Engineer: The target is a peptidylprolyl isomerase from Dikarya.

Target sequence: MRSFIPAVIISLAAFAVAKEEAPTDLHIETTFMPEDCKVKAKAGDKIKVHYTGTLFDTGVQFDSSIPRGNPLPLTLGVGQVIKGWDQGLLDMCVGEHRKLTIPAFLAYGERGAGGVIPPNAALVFTTELVSLDSKSPSSDEL

Starting minibinder: EDLYDSIRERIREFKKEVGEDEEMKEALEEFEEELEKIESGELKDENPFDLLILFNVLVKEYKENQ

Folding the sequences together gives this model.
């Protein structure tokens, strides 16, 4: 009578195996590097980035700056954004594109974000550094 | 222009777009209040990018229902 249960289990297992496992640490992949990179983003820099964010588990897009046409301004490395961004955008060249795969603890953790991002969700961001306004060199510190 | 100013300006512009929709105006005022609490440090474990994401979803849903 239960000789067909193995076939059902195999089908469920095949579905589960096709799903990528959530990342355990920040993964940074450069998807485009400009030929000329004279200045790289560092902590304290004012940057503008284009981004598209999707849930890792589902691929559902929850936000993007691209349709709005205006890159997001932020100060890097000061906690204005999720930790995965403050870490994953360091050393970007103007014009560089990155794919950031961010574990939940470097994003929104167990809390999530207002039902848009569920608890313990890993995130994927594609990013482009549009502009970089580095702090003045040490001359202001004399 | 920093991120807080960018978010504040976007909320202000969207408030003009929604006009006399009282429920939406109340929601946008709550976003402004939350942003101020994050900016002042009253909400220490929050960041403004989280709020921006929720605001962007609200705008999208509003425009889709027009």
């Amino acid at each position: 009578m239960r000789s067909f249960i193995p076939a059902v289990i195999i089908s469920l297992a095949a579905f589960a195996v096709a799903k990528e496992e959530a990342p355990t640490d920040l993964h940074i992949e450069t998807t485009f590097m400009p030929e000329d990179c004279k200045v790289k983003a560092k902590a304290g820099d004012k940057i503008k980035v284009h981004y598209t964010g999707t849930l890792f588990d589902t691929g559902v897009q929850f936000d993007s700056s691209i349709p709005r046409g205006n890159p997001l301004p932020l100060t890097l490395g000061v906690g204005q954004v999720i930790k995965g961004w403050d870490q994953g955008l360091l050393d970007m060249c103007v014009g560089e594109h990155r794919k950031l795969t961010i574990p939940a603890f470097l994003a929104y953790g167990e809390r999530g974000a207002g039902g848009v991002i569920p608890p313990n969700a890993a995130l994927v961001f594609t990013t482009e550094l549009v502009s970089l306004d580095s702090k003045s060199p040490s001359s202001d510190e004399l | 222009e920093d991120l807080y100013d960018s978010i504040r300006e976007r909320i202000r512009e969207f408030k003009k777009e929604v006009g006399e929709d009282e429920e939406m105006k109340e929601a946008l005022e709550e976003f402004e209040e939350e942003l101020e609490k994050i900016e002042s440090g009253e909400l220490k474990d929050e960041n403004p990018f989280d709020l921006l994401i929720l605001f962007n979803v609200l705008v999208k849903e509003y425009k889709e229902n027009q």

Analyst: All structures and effects on binding discussed here are computed predictions, not laboratory measurements.

Engineer: The first variant puts isoleucine in place of the binder's Asn47, a loop residue resting against the target's Gln80 and Val81. What happens?

Analyst: It ranks higher and becomes the baseline. Ile47 keeps those neighbours and adds the target's Ile82, although binder Glu46 loses its salt bridge to target Arg111. A branched hydrocarbon probably suits this greasy patch better than a polar amide.

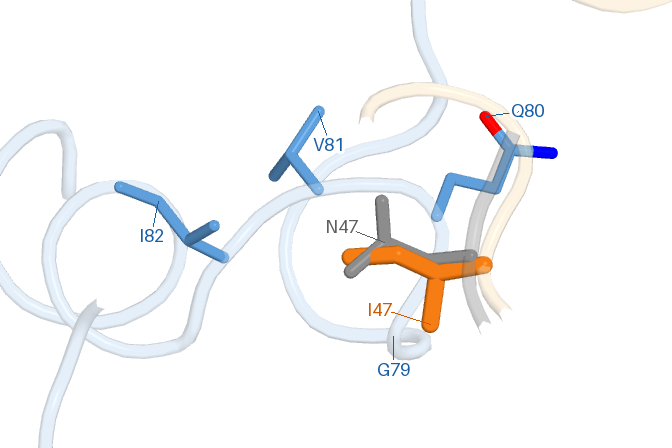
Isoleucine in place of Asn47 near target Gln80, Val81 and Ile82, with the old side chain gray, the new one orange and target residues blue. Dashes in these pictures mark polar contacts in a single prediction; the text follows the consensus of the predictions, so the two can differ.

Engineer: What about threonine in place of Phe49? That helix 3 ring sits among the target's Tyr51, Leu72, Val81, Trp85 and Phe125, and its backbone hydrogen-bonds to Gln80's.

Analyst: The swap is predicted to destabilize the complex, so Phe49 stays. Threonine retains only Val81, and binder Asp50 loses its hydrogen bond to target Tyr108. The small side chain likely leaves an aromatic pocket unfilled.

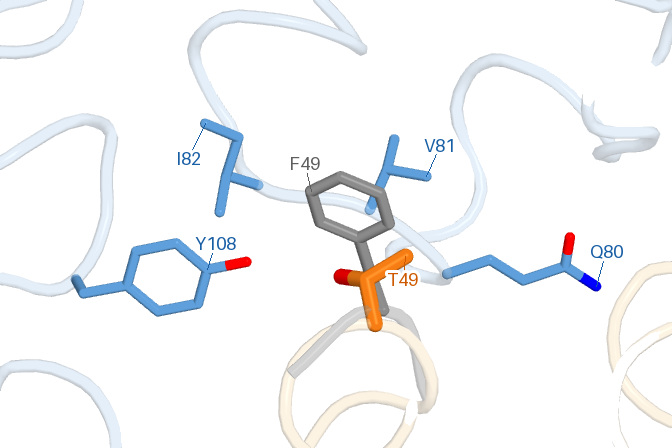
Threonine in place of Phe49, with the old binder laid onto the new pose, near target Gln80, Val81, Ile82 and Tyr108.

Engineer: And tyrosine in place of Leu3, which lies in helix 1 against the target's Leu72, Leu74 and Gln80?

Analyst: That ranks far lower and is dropped. Tyrosine keeps those contacts and adds target Pro73, so the contacts alone don't explain it. Perhaps the rigid ring is too bulky here.

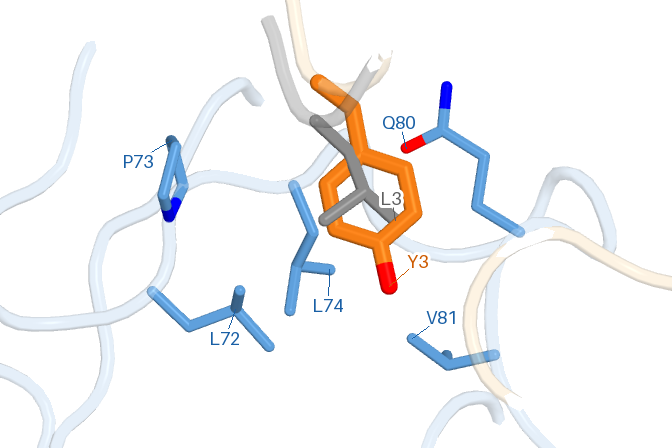
Tyrosine in place of Leu3, near target Leu72, Pro73, Leu74 and Gln80.

Engineer: Further along that helix, Ser6 touches the target's Pro73. How does histidine do in its place?

Analyst: It is predicted to stabilize the complex and joins the baseline. The partner is still Pro73, so no new contact accounts for the gain. A flat ring may cover the proline better than serine can.

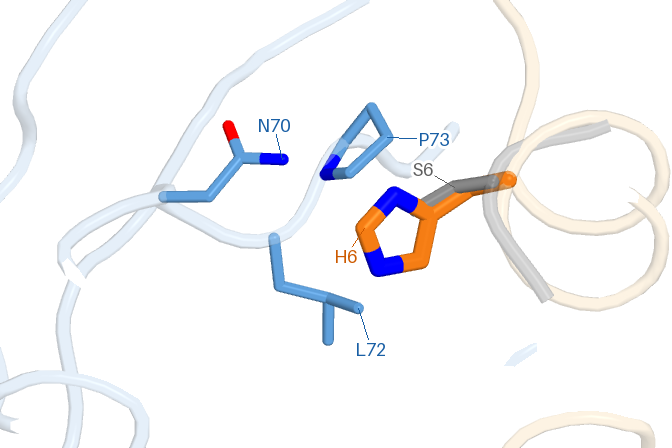
Histidine in place of Ser6, near target Asn70, Leu72 and Pro73.

Engineer: Lys60 in helix 3 has no lasting contact with the target. What does arginine do there?

Analyst: The ranking barely moves, and lysine stays. Arg60 hydrogen-bonds to the backbone of target Phe62, but a bond at the edge of the interface may gain little over one with water.

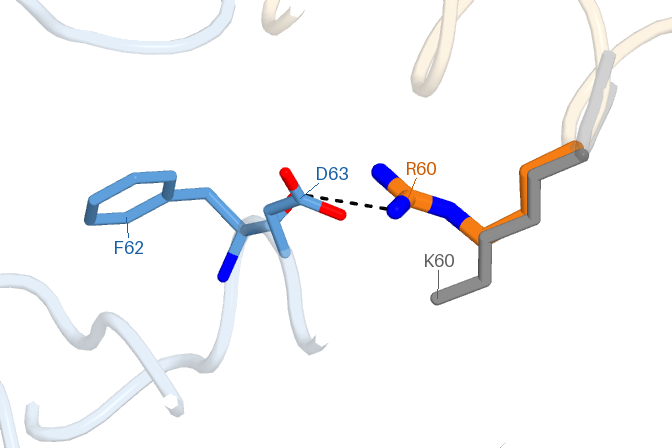
Arginine in place of Lys60, near target Phe62 and Asp63.

Engineer: What about arginine in place of Leu3, which in this baseline touches the target's Leu72 and Gln80?

Analyst: It ranks far lower, so leucine remains. The prediction gives no reliable placement for this variant, so its contacts can't be described. A long, charged side chain is plausibly a poor match for a largely hydrophobic spot.

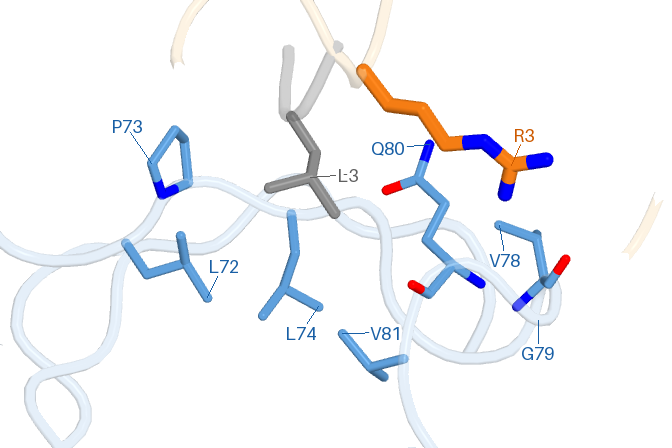
Arginine in place of Leu3, with the variant laid onto the earlier design's pose, near target Leu72, Leu74 and Gln80.

Engineer: Asp2, in the binder's opening loop, only grazes the target's Pro73. Does threonine in its place matter?

Analyst: The ranking is essentially unchanged, and the swap isn't kept. Threonine also just brushes Pro73, while binder His6 picks up target Leu72. Position 2 seems too peripheral to contribute much.

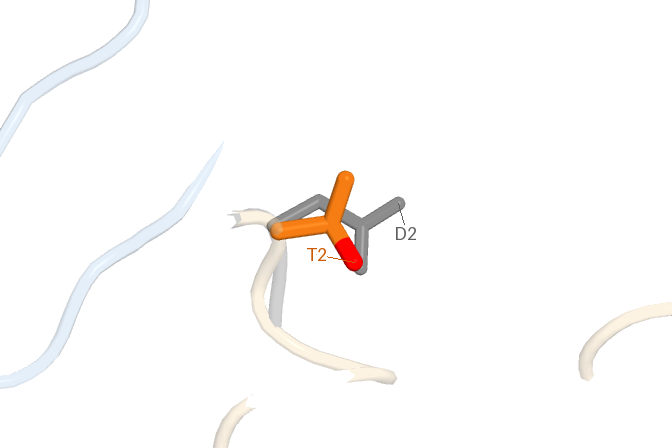
Threonine in place of Asp2, with no target residue close enough to draw.

Engineer: Next is glutamate in place of Asp50, which sits in helix 3 against the target's Tyr108.

Analyst: This variant ranks higher and is the new baseline. Glu50 keeps Tyr108, touches target Ala113 and forms a salt bridge with target Arg111. The extra methylene probably brings the charge within reach. Elsewhere, the binder's Leu3, Tyr4 and Ile53 gain contacts with the target's Leu74, Gln80 and Tyr108 respectively, so the bridge may not be the whole explanation.

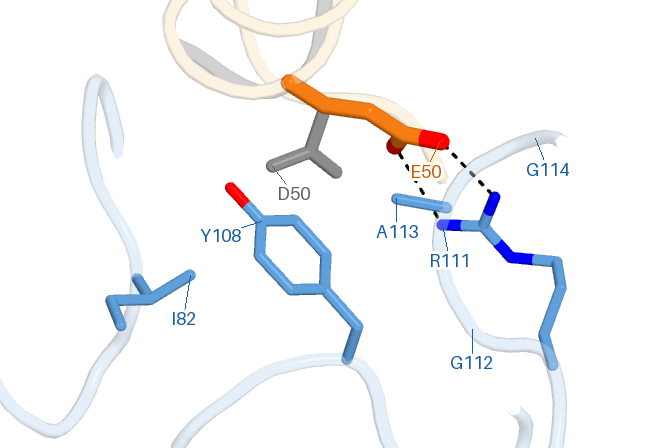
Glutamate in place of Asp50, near target Tyr108, Arg111 and Ala113.

Engineer: And alanine in place of Glu64, a helix 3 residue with no regular partner on the target?

Analyst: It ranks level with the baseline and is set aside. Alanine finds no partner either, so this position probably lies outside the interface.

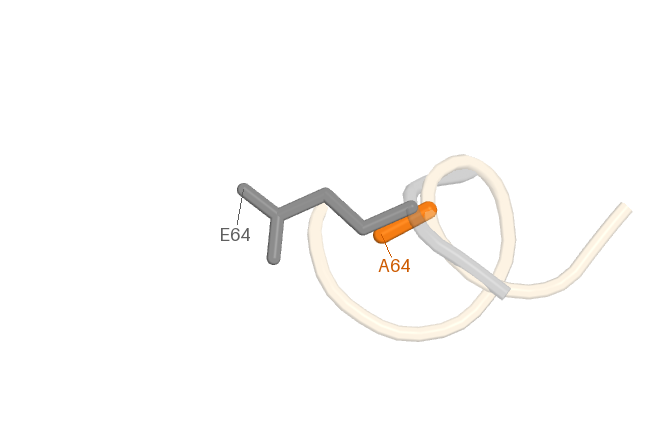
Alanine in place of Glu64, with no target residue close enough to draw.

Engineer: Leu3 now touches the target's Leu72, Leu74 and Gln80. How does its isomer, isoleucine, fare there?

Analyst: It ranks about the same, and leucine is retained. Ile3 holds Leu72 and Gln80 but not Leu74. Binder Asp2 loses the hydrogen bonds it makes in this baseline to target Thr75 and Gln80, and binder Tyr4 leaves Gln80. Similar size and greasiness apparently suffice.

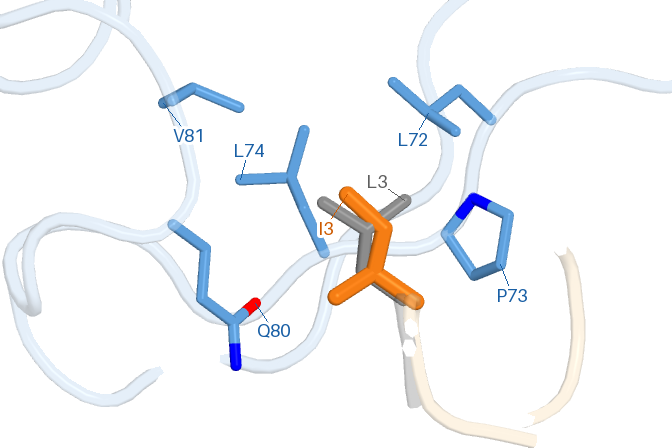
Isoleucine in place of Leu3, near target Leu72, Leu74 and Gln80.

Engineer: With His6 and Glu50 present, what about tyrosine in place of Leu3 again, against those same target neighbours?

Analyst: Once more it is predicted to destabilize the complex greatly, and it is discarded. Tyr3 keeps the neighbours and adds target Val81, while the binder's Asp2 and Tyr4 lose their contacts. Those losses cost nothing evident with isoleucine, so the likelier problem is that this site suits a compact aliphatic side chain.

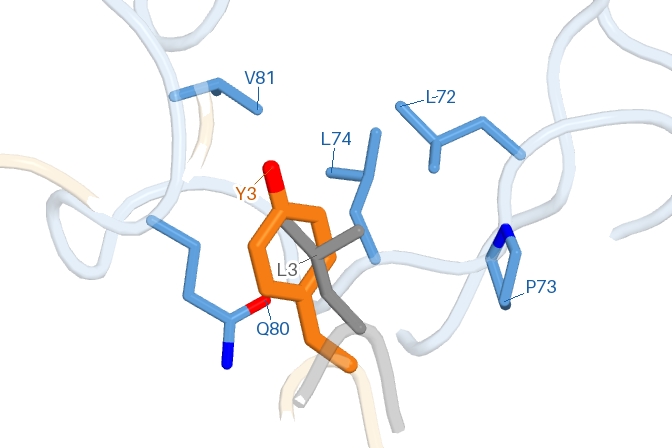
Tyrosine in place of Leu3, near target Leu72, Leu74, Gln80 and Val81.

Engineer: Leu54 in helix 3 leans on the target's Gly114 and Val116. What follows from isoleucine in its place?

Analyst: No real change in ranking, so Leu54 stays. Isoleucine keeps only Gly114, and binder Ile53 trades target Tyr108 for Asp63. This target loop appears to tolerate either hydrophobic shape.

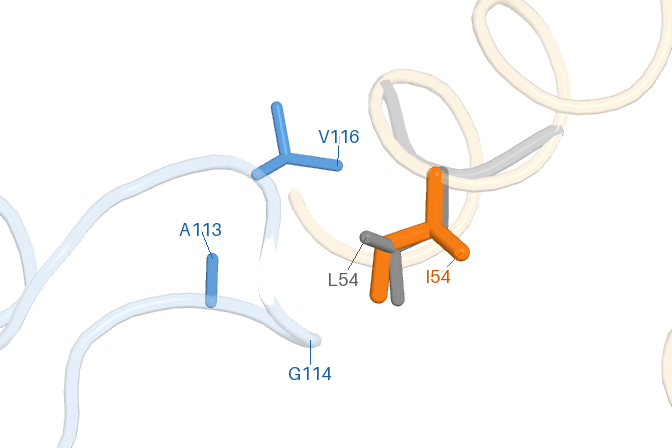
Isoleucine in place of Leu54, near target Ala113, Gly114 and Val116.

Engineer: Arginine in place of Glu9 reverses a charge in helix 1, where the glutamate makes no consistent target contact. Any effect?

Analyst: The variant ranks alongside the baseline and isn't adopted. Arginine doesn't engage the target either. The contacts of binder Asp2 and Tyr4 vanish again, which suggests they are fragile and dispensable.

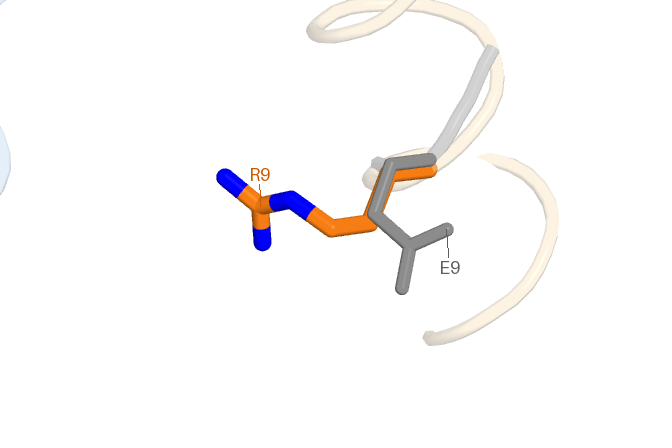
Arginine in place of Glu9, with no target residue close enough to draw.

Engineer: What about threonine in place of Asp2, now that the aspartate hydrogen-bonds to the target's Thr75 and Gln80?

Analyst: The ranking holds steady, and Asp2 remains. Threonine gives up those bonds and merely skims target Pro73, while binder Tyr4 slips off Gln80. Water can probably replace such bonds at little cost.

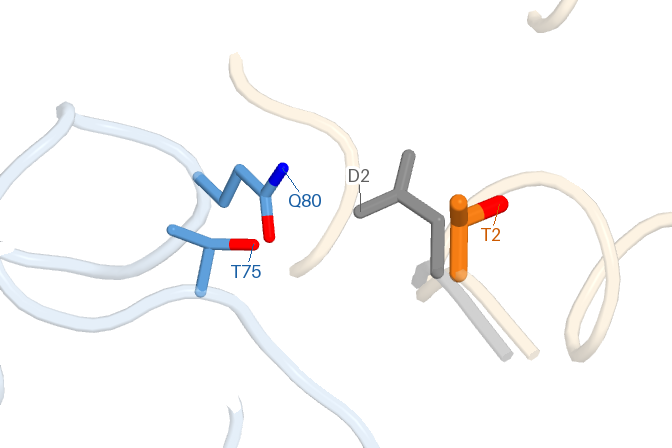
Threonine in place of Asp2, near target Thr75 and Gln80.

Engineer: And serine in place of Glu1, the binder's first residue, which has only slight contact with target Pro73?

Analyst: It ranks neither higher nor lower to any real degree, so the baseline stands. Serine has no persistent contact, as might be expected at a mobile chain end.

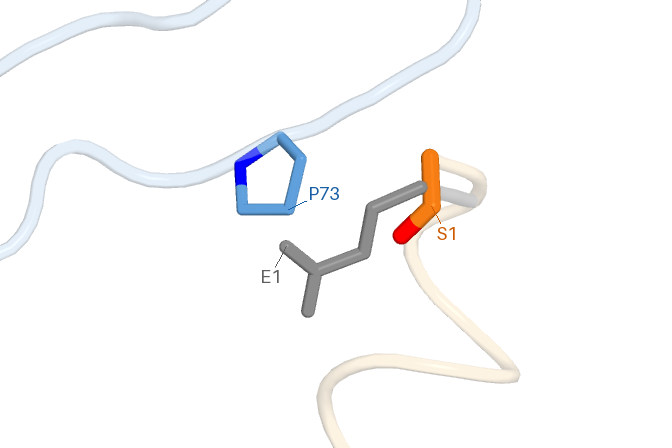
Serine in place of Glu1, near target Pro73.

Engineer: Asn56 in helix 3 rests on the target's Asp63 and hydrogen-bonds to it. How does arginine do in its place?

Analyst: It ranks lower and isn't carried forward. Arg56 gains a salt bridge with Asp63 and a hydrogen bond to target Tyr51, but presses against the target's like-charged Arg68. Binder Phe49 also loses target Trp85 and Phe125, though binder Ile53 gains Val116 and binder Arg10 is no longer close to Arg68. Repulsion and a less well seated Phe49 may outweigh the new bonds.

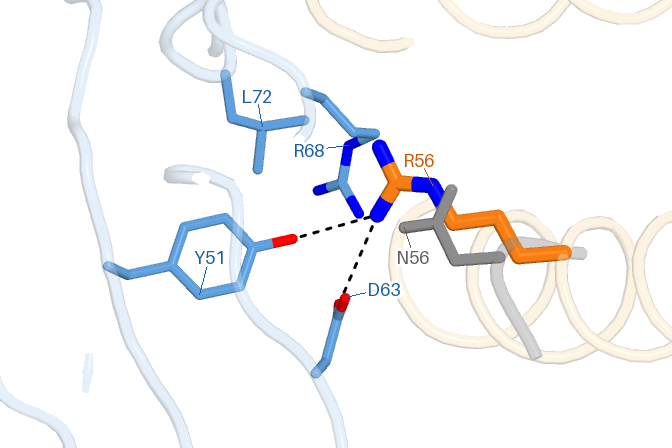
Arginine in place of Asn56, near target Tyr51, Asp63 and Arg68.

Engineer: Which design is best overall?

Analyst: The one carrying Ile47, His6 and Glu50. It ranks far higher than the start, and its interface is predicted with confidence.

Final sequence: EDLYDHIRERIREFKKEVGEDEEMKEALEEFEEELEKIESGELKDEIPFELLILFNVLVKEYKENQ

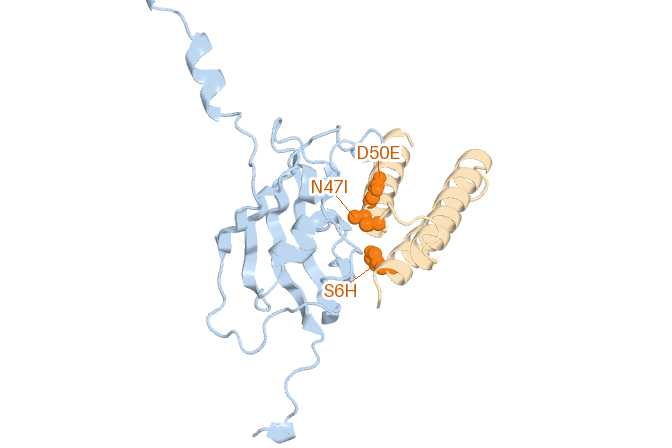
The final complex, with the target pale blue, the binder pale orange and side chains that differ from the start as orange spheres.

Engineer: So what does this target want from a binder?

Analyst: The predictions favor a hydrophobic core: a large aromatic at binder position 49 for the pocket lined by target Tyr51, Trp85 and Phe125, leucine or isoleucine at 3 beside target Leu72, and isoleucine at 47 against target Val81 and Ile82. The binder's Leu52, Ile53, Leu54 and Val57 extend that surface, though only position 54 is varied among them.

Around the core, they favor histidine at 6 over target Pro73, glutamate at 50 to reach target Arg111, and the small, neutral asparagine at 56 beside target Asp63. The swaps at binder positions 1, 2, 9, 60 and 64 make little predicted difference. They disfavor shrinking Phe49 to threonine, placing tyrosine or arginine at 3, and putting arginine at 56 near the target's Arg68, even though it adds polar bonds.